Q: The target is a bacterial cytotoxin: MASKDRIRRKLRVPEEVVALIRGCHPQLKRKIKAGLRHILTEPESGKSLKDELEGIKSYRISRFRIIYRISSKQIIDVVAVGPRKTIYEETYRIIKKESNP

The starting nanobody, numbered sequentially like the target, is: QVQLQESGGGLVMTGGSLRLSCAVSGRTSDFYAMAWFRQAPGKEREFVSGMYLLLDYTYSADSVKDRFTISRDKTKNTVYLQMNSLKPEDTAVYYCAAVRIGQGGGGARPEDFDYWGQGTQVTVSS

Computed backbone of the complex, before any changes:
Amino acid sequence: MASKDRIRRKLRVPEEVVALIRGCHPQLKRKIKAGLRHILTEPESGKSLKDELEGIKSYRISRFRIIYRISSKQIIDVVAVGPRKTIYEETYRIIKKESNP
Amino acid sequence: QVQLQESGGGLVMTGGSLRLSCAVSGRTSDFYAMAWFRQAPGKEREFVSGMYLLLDYTYSADSVKDRFTISRDKTKNTVYLQMNSLKPEDTAVYYCAAVRIGQGGGGARPEDFDYWGQGTQVTVSS
């Protein structure tokens, strides 16, 4: 059983992602929440992305992905959550927008 | 307006227990995270325990992790801090804090939270 000693990391979840999670089918919602909890405790567990998305990680939940960045040892930024088929293009759009506000 | 109201403080002997409550006048569904902080005389406000409400994920300062437990009652819009095995060094004013969804908050620093209660005094006597 996991210890009651929880890691003190700041998790930043965009409002759009919160809304998506709240609107999901209950089974998917539970899995996404469990994934976020796992990322909080083991942020290195996601797969590191390559090329233009370098520095970003992808956590698999069935055909969905949680895209996130470890911004520091204490800060995790969720970038996007969505279906595998579209999430990497969406992530690229978000990252491009961050560099050209 | 959103208001946070702490209650449950008081005087207790070393080794005793208290349960603090934080009632929210708004909806807890509007908040991303809530936390308890404390401030002893002459010291800065320090983090005690917090919760990401979306996840029901709790986290605590190392000094209290084995003795204090944050929890909530969704039906009463209330967050609790169960404090066990109290020590004189736990003596402080305890504050409830919260941050709305979309404010980029949460974590363990006072600047990560936008809404604060008035505080409730906890005094642990030897």
């Amino acid at each position: 059983m996991a210890s009651k000693d929880r890691i003190r990391r700041k998790l930043r979840v965009p409002e759009e992602v919160v809304a998506l999670i709240r609107g999901c089918h209950p089974q998917l919602k539970r899995k996404i929440k469990a994934g976020l909890r796992h990322i909080l405790t083991e942020p290195e567990s996601g797969k590191s992305l390559k090329d233009e998305l370098e520095g970003i990680k992808s956590y698999r939940i069935s055909r969905f992905r949680i895209i996130y960045r470890i911004s520091s040892k204490q800060i995790i930024d969720v970038v996007a959550v969505g279906p595998r088929k579209t999430i990497y293009e969406e992530t690229y759009r978000i990252i491009k927008k961050e560099s050209n506000p | 307006q959103v208001q946070l109201q702490e209650s449950g403080g008081g005087l207790v002997m070393t080794g005793g227990s208290l349960r603090l409550s934080c009632a929210v006048s708004g909806r807890t569904s509007d908040f991303y995270a809530m936390a308890w902080f404390r401030q002893a005389p002459g010291k800065e406000r320090e983090f005690v325990s917090g919760m990401y409400l979306l996840l029901d994920y709790t986290y605590s300062a190392d000094s209290v992790k084995d003795r204090f437990t944050i929890s909530r009652d969704k039906t009463k819009n209330t967050v609790y801090l169960q404090m066990n095995s109290l020590k004189p060094e736990d003596t402080a004013v305890y504050y409830c804090a919260a941050v709305r969804i979309g404010q980029g908050g949460g974590g363990a620093r006072p600047e990560d939270f936008d809404y604060w209660g008035q505080g409730t005094q906890v005094t642990v006597s030897s």

A: Every structure and binding outcome here is computed rather than measured.

Q: Would the nanobody's G105N variant, in CDR3, bind less well than the starting design?

A: Yes, far less well, by prediction. The glycine grazes target K10, L11 and R12, whereas asparagine rests against R12. The loop may need glycine's small size or flexibility here.

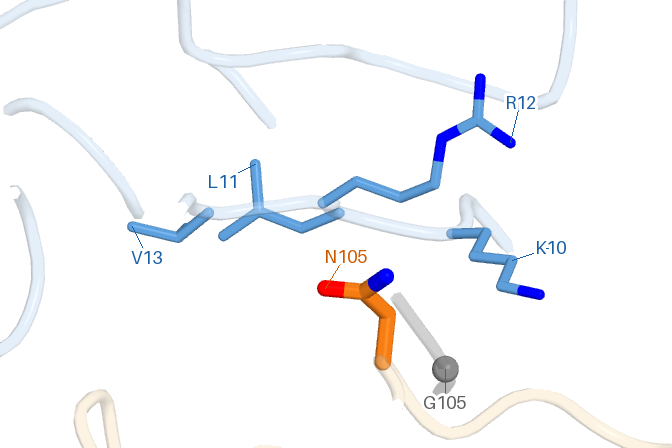
G105N, with the old side chain gray, the new one orange, and target K10, L11, R12 and V13 blue. Each close-up shows one of several predicted models, with close polar atoms joined by dashes; only those that persist from model to model count as bonds in the text.

Q: Is binding preserved with L55F, in CDR2?

A: Preserved and improved, in the prediction. Phenylalanine keeps leucine's contacts with target K33, L36 and R37 and also reaches L11 and L40. The larger ring probably fills this hydrophobic patch better, although binder Y52 loses some contacts. L55F is carried forward.

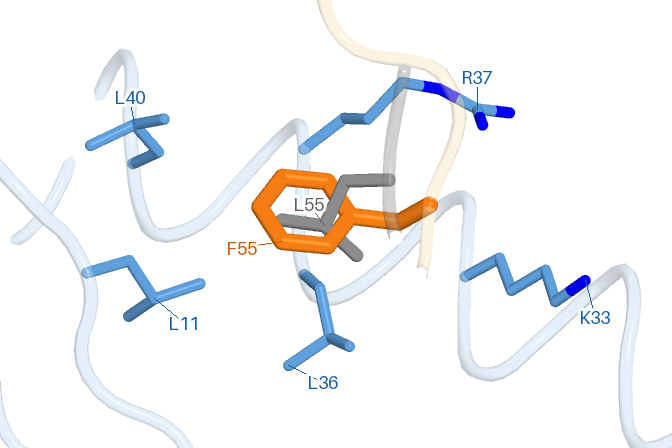
L55F beside target L11, K33, L36, R37 and L40.

Q: G106Y, in CDR3, would impair recognition. True?

A: True, predicted recognition is severely impaired. The glycine only brushes target K10, and with tyrosine the nanobody cannot be placed reliably. A bulky ring may disturb the loop's shape.

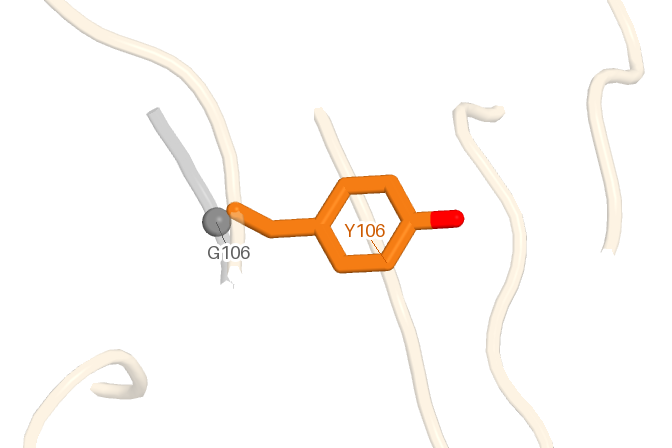
G106Y, with no target residue near enough to draw.

Q: Would G102D, in CDR3, bind less well than the best design so far?

A: Yes, predicted binding is far weaker. The glycine has no consistent target contact and the variant has no dependable pose, so contacts do not explain the loss.

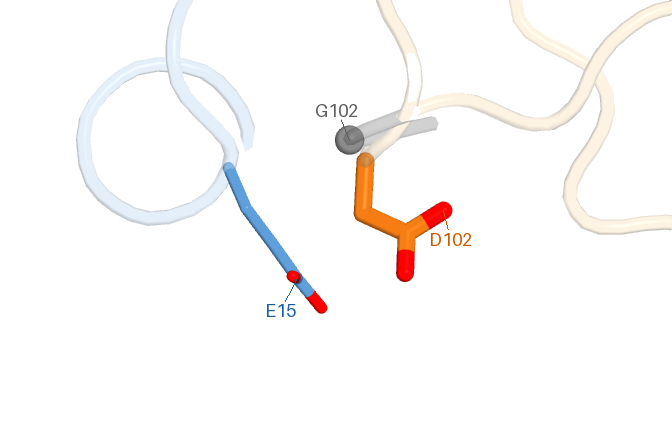
G102D laid onto the earlier pose, near target E15.

Q: Does binding survive F31N, in CDR1?

A: It is predicted to improve. Phenylalanine has no regular partner, while asparagine's amide hydrogen-bonds to target R22. The pose also shifts: binder R100 gains a salt bridge to target E15 and binder I101 pairs backbones with target V13, while binder S29 and Y32 lose hydrogen bonds. The benefit may come from this whole rearrangement. F31N is kept.

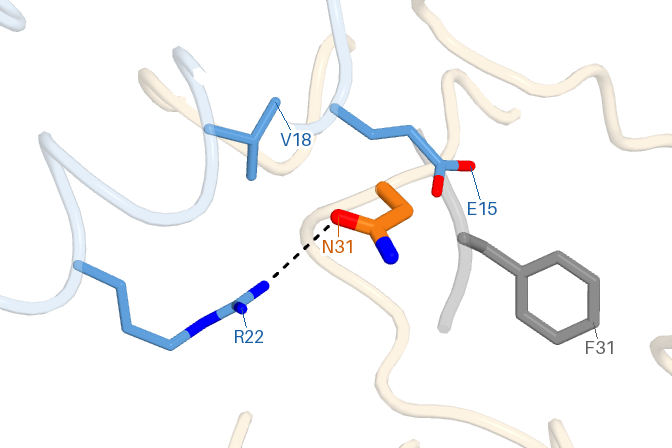
F31N beside target E15, V18 and R22.

Q: L54Y in CDR2 together with G102L would impair recognition. True?

A: True, and heavily, as modelled. Binder L54 sits against target V13 and V18, and G102 skims target R12 and V13. The variant yields no trustworthy pose. Either larger side chain could cause crowding.

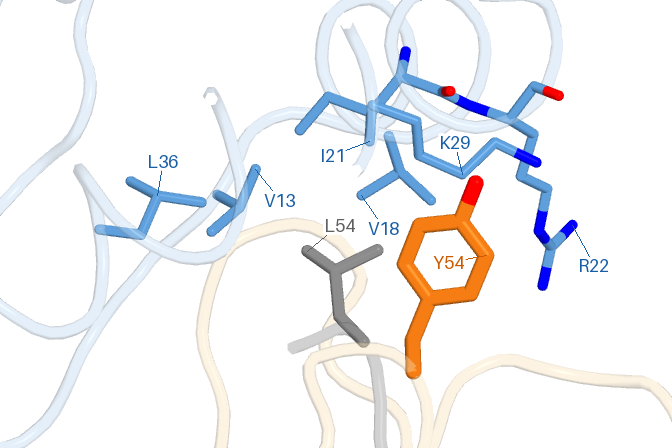
L54Y among target V13, V18, I21, R22, K29 and L36.

Q: Would Y52H, in CDR2, bind less well?

A: Yes, much weaker binding is expected. Tyrosine hydrogen-bonds to the backbone of target L11 and lies against L11 and L40. With histidine the pose is uncertain, perhaps because the shorter, more polar side chain cannot do both jobs.

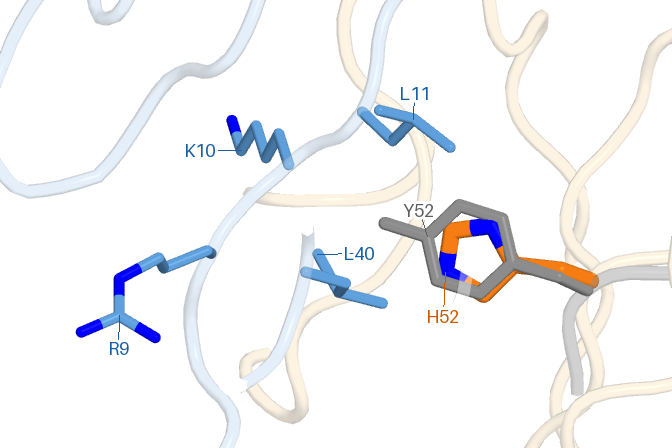
Y52H near target R9, K10, L11 and L40.

Q: Is binding preserved with G105D plus G107E, both in CDR3?

A: No, predicted binding drops sharply. Binder G105's backbone hydrogen bond to target L11 disappears, as does binder I101's to target V13. The aspartate merely grazes target K10 and I75, and position 107 remains marginal, near target R8 and K10. Nearby positive charges apparently cannot make up for lost backbone pairing.

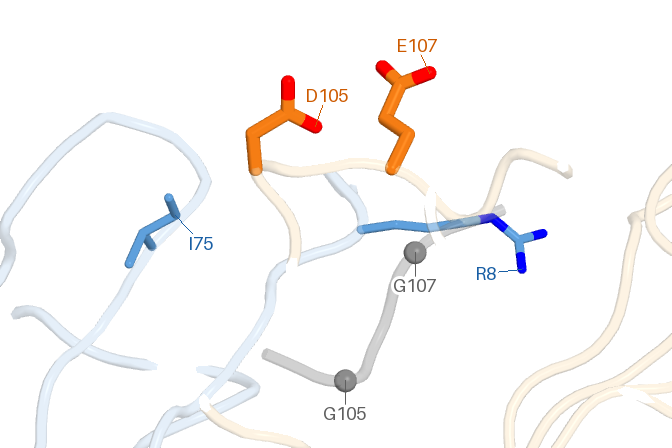
G105D and G107E near target R8 and I75, with the old binder laid onto the new pose.

Q: The CDR3 pair G106D and D112W would impair recognition. True?

A: True, the computed loss is large, and no reliable pose emerges. Tryptophan cannot form binder D112's salt bridge with target K10. Replacing G106, which brushes target I7 and R9, may also strain the loop, so the blame cannot be assigned.

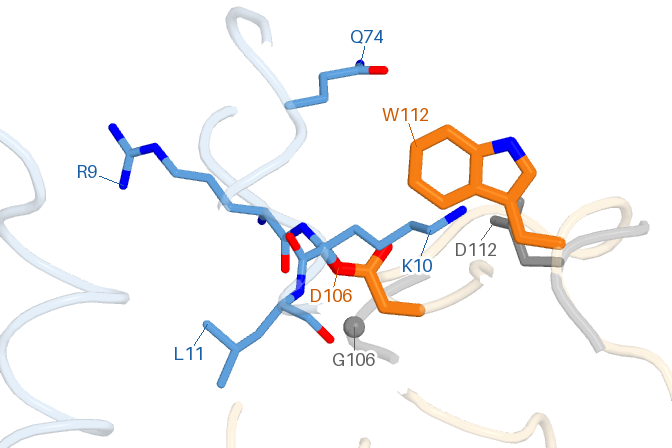
G106D and D112W with target R9, K10, L11 and Q74.

Q: Would Y57W with Y59G, both in CDR2, bind less well?

A: Yes, far less well in the model. Tryptophan keeps target R37 and L40 but trades T41 for K33 and L36, while glycine gives up most of Y59's contact with target I7. Binder F55 also loses its backbone hydrogen bond to target R37. Either substitution could be responsible.

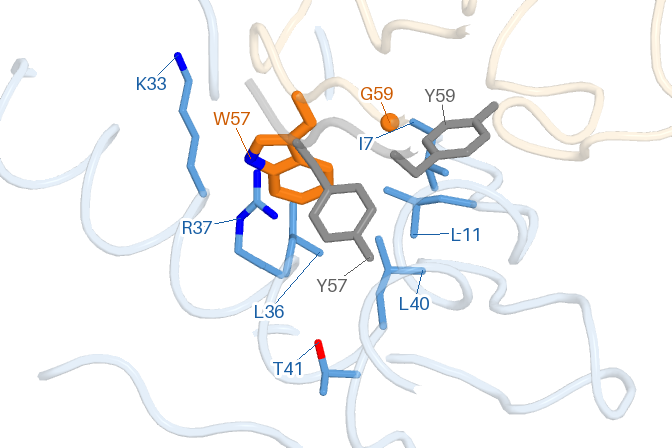
Y57W and Y59G with target I7, L11, K33, L36, R37, L40 and T41.

Q: Is binding preserved with Y59W?

A: Yes, predicted binding is essentially preserved. Packing against target I7 gives way to a glancing contact with R8, suggesting some tolerance for another aromatic ring. The substitution is not kept.

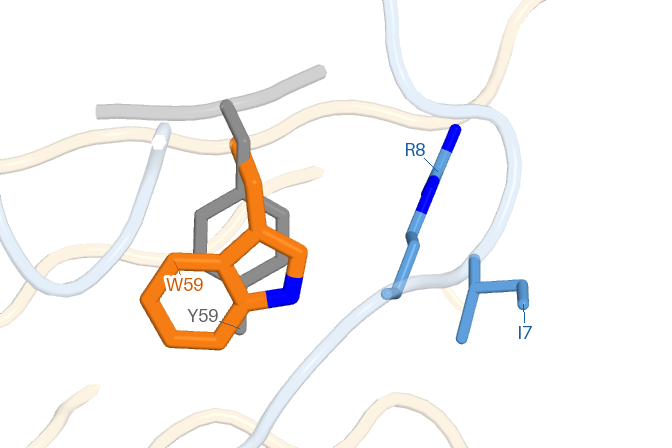
Y59W beside target I7 and R8.

Q: Q103R, in CDR3, would impair recognition. True?

A: Not true; modelled recognition stays steady. Both side chains only skim target R12, probably too lightly for the added charge to matter. Q103 stays.

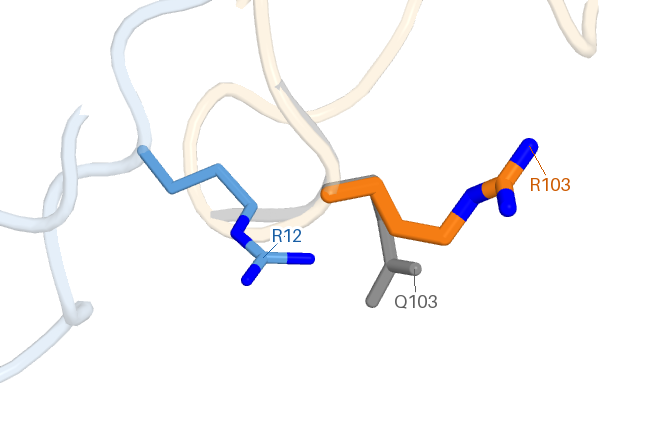
Q103R beside target R12.

Q: Would N31Y with Y57Q bind less well?

A: Yes, the predicted decline is steep, with no clear pose. The substitutions replace the amide that bonds to target R22 and the ring that covers target R37, L40 and T41. Either loss might suffice.

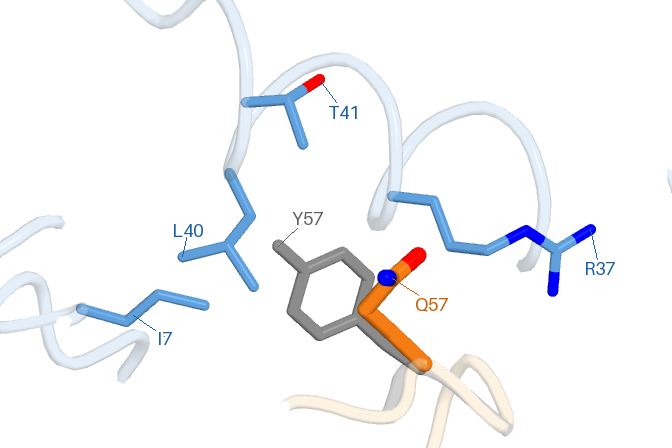
Y57Q laid onto the earlier pose, with target I7, R37, L40 and T41.

Q: Does binding hold with R109E, in CDR3?

A: Yes, it is computed to be about the same. Arginine lies near the likewise positive target K10, and glutamate finds no steady partner. That repulsion seems to cost little, and R109 stays.

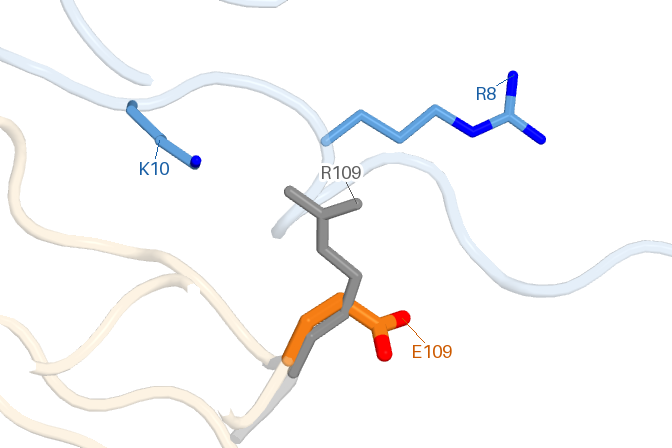
R109E near target R8 and K10.

Q: Y57F with G106R would impair recognition. True?

A: True, predicted recognition falls greatly, and the pose is unresolved. Position 57 loses its hydroxyl beside target R37, L40 and T41, while arginine replaces a glycine near target I7 and R9. Given G106Y, losing the glycine is a plausible cause, but Y57F is not cleared.

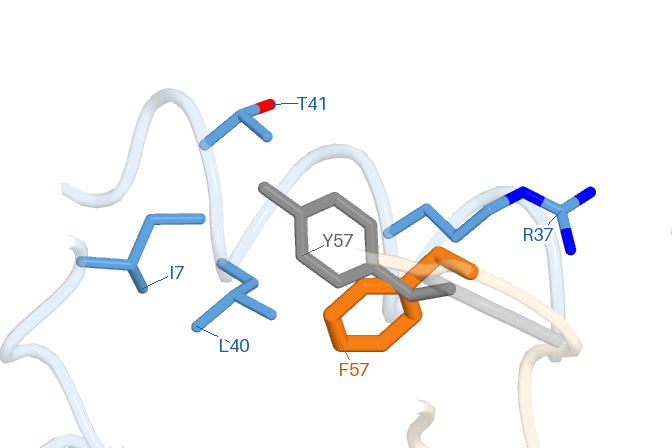
Y57F laid onto the earlier pose, with target I7, R37, L40 and T41.

Q: Would V99G with G102D, both in CDR3, bind less well?

A: No, it is predicted to bind better. Position 99 has no consistent target contact either way. Where G102 grazed target R12 and V13, aspartate settles against P14, despite the negative E15 nearby. Binder N31 gains a hydrogen bond to target E15 and contact with V18.

G102D alone fares badly in the earlier design, so G99 may let the loop accommodate it, but F31N has also arrived since then. Both new substitutions are carried forward.

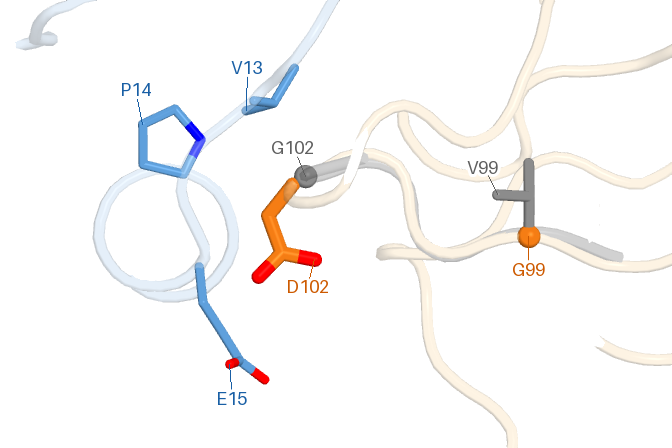
V99G and G102D with target V13, P14 and E15.

Q: Is binding preserved with D102E?

A: No, predicted binding is reduced. Both acids touch target P14 and lie near E15, so the contacts leave the difference unexplained. The longer side chain may fit less neatly.

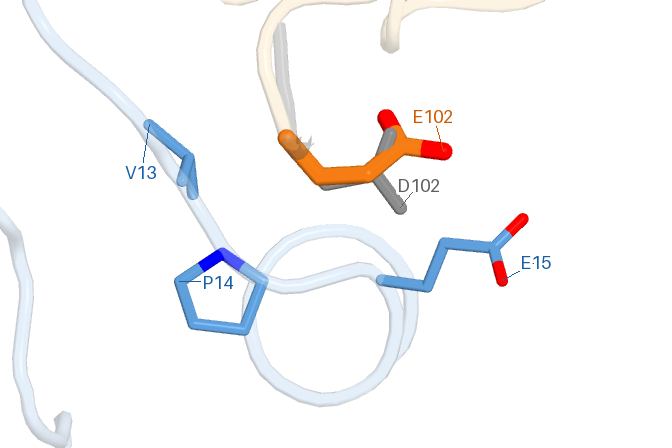
D102E beside target V13, P14 and E15.

Q: R109E, now on the best design so far, would impair recognition. True?

A: Not true; expected recognition is about unchanged. Glutamate exchanges the like-charge approach to target K10 for a salt bridge with R8, perhaps too exposed to water to add much. It is not kept.

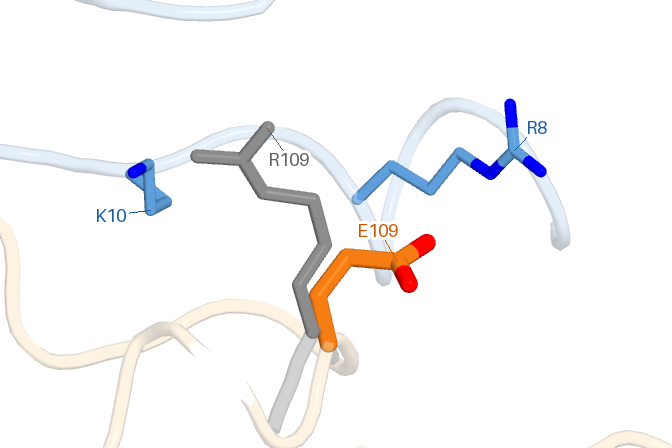
R109E with target R8 and K10.

Q: Which design is best overall?

A: The one carrying F31N, L55F, V99G and G102D. It has a confidently modelled interface and is predicted to bind far better than the start.

Its sequence is: QVQLQESGGGLVMTGGSLRLSCAVSGRTSDNYAMAWFRQAPGKEREFVSGMYLLFDYTYSADSVKDRFTISRDKTKNTVYLQMNSLKPEDTAVYYCAAGRIDQGGGGARPEDFDYWGQGTQVTVSS

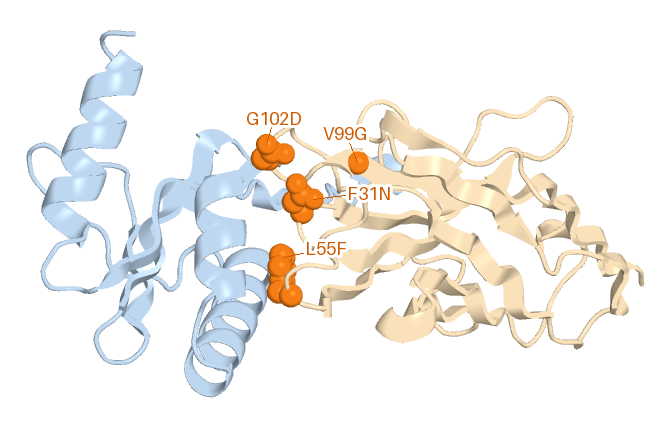
The final complex, with the target pale blue, the binder pale orange and side chains that differ from the start as orange spheres.

Q: What does this target want from a binder?

A: The predictions favor a hydrophobic, largely aromatic CDR2: L54 against target V13, V18, I21 and L36, F55 spanning target L11 and the helix from K33 to L40, and Y57 beside it. Binder Y52 adds a hydrogen bond to the target's L11 backbone. In CDR1, they favor small, polar N31.

In CDR3, the favored design bridges R100 to target E15 and D112 to target K10, pairs I101's backbone with target V13, and sets the short acid D102, accompanied by G99, against target P14.

The predictions argue against replacing binder G105 or G106, putting histidine at 52, or lengthening 102 to glutamate. Caution at 54, 57, 107 and 112 rests only on paired substitutions. Matching charges is not enough either: even a new salt bridge from binder position 109 brings no predicted gain.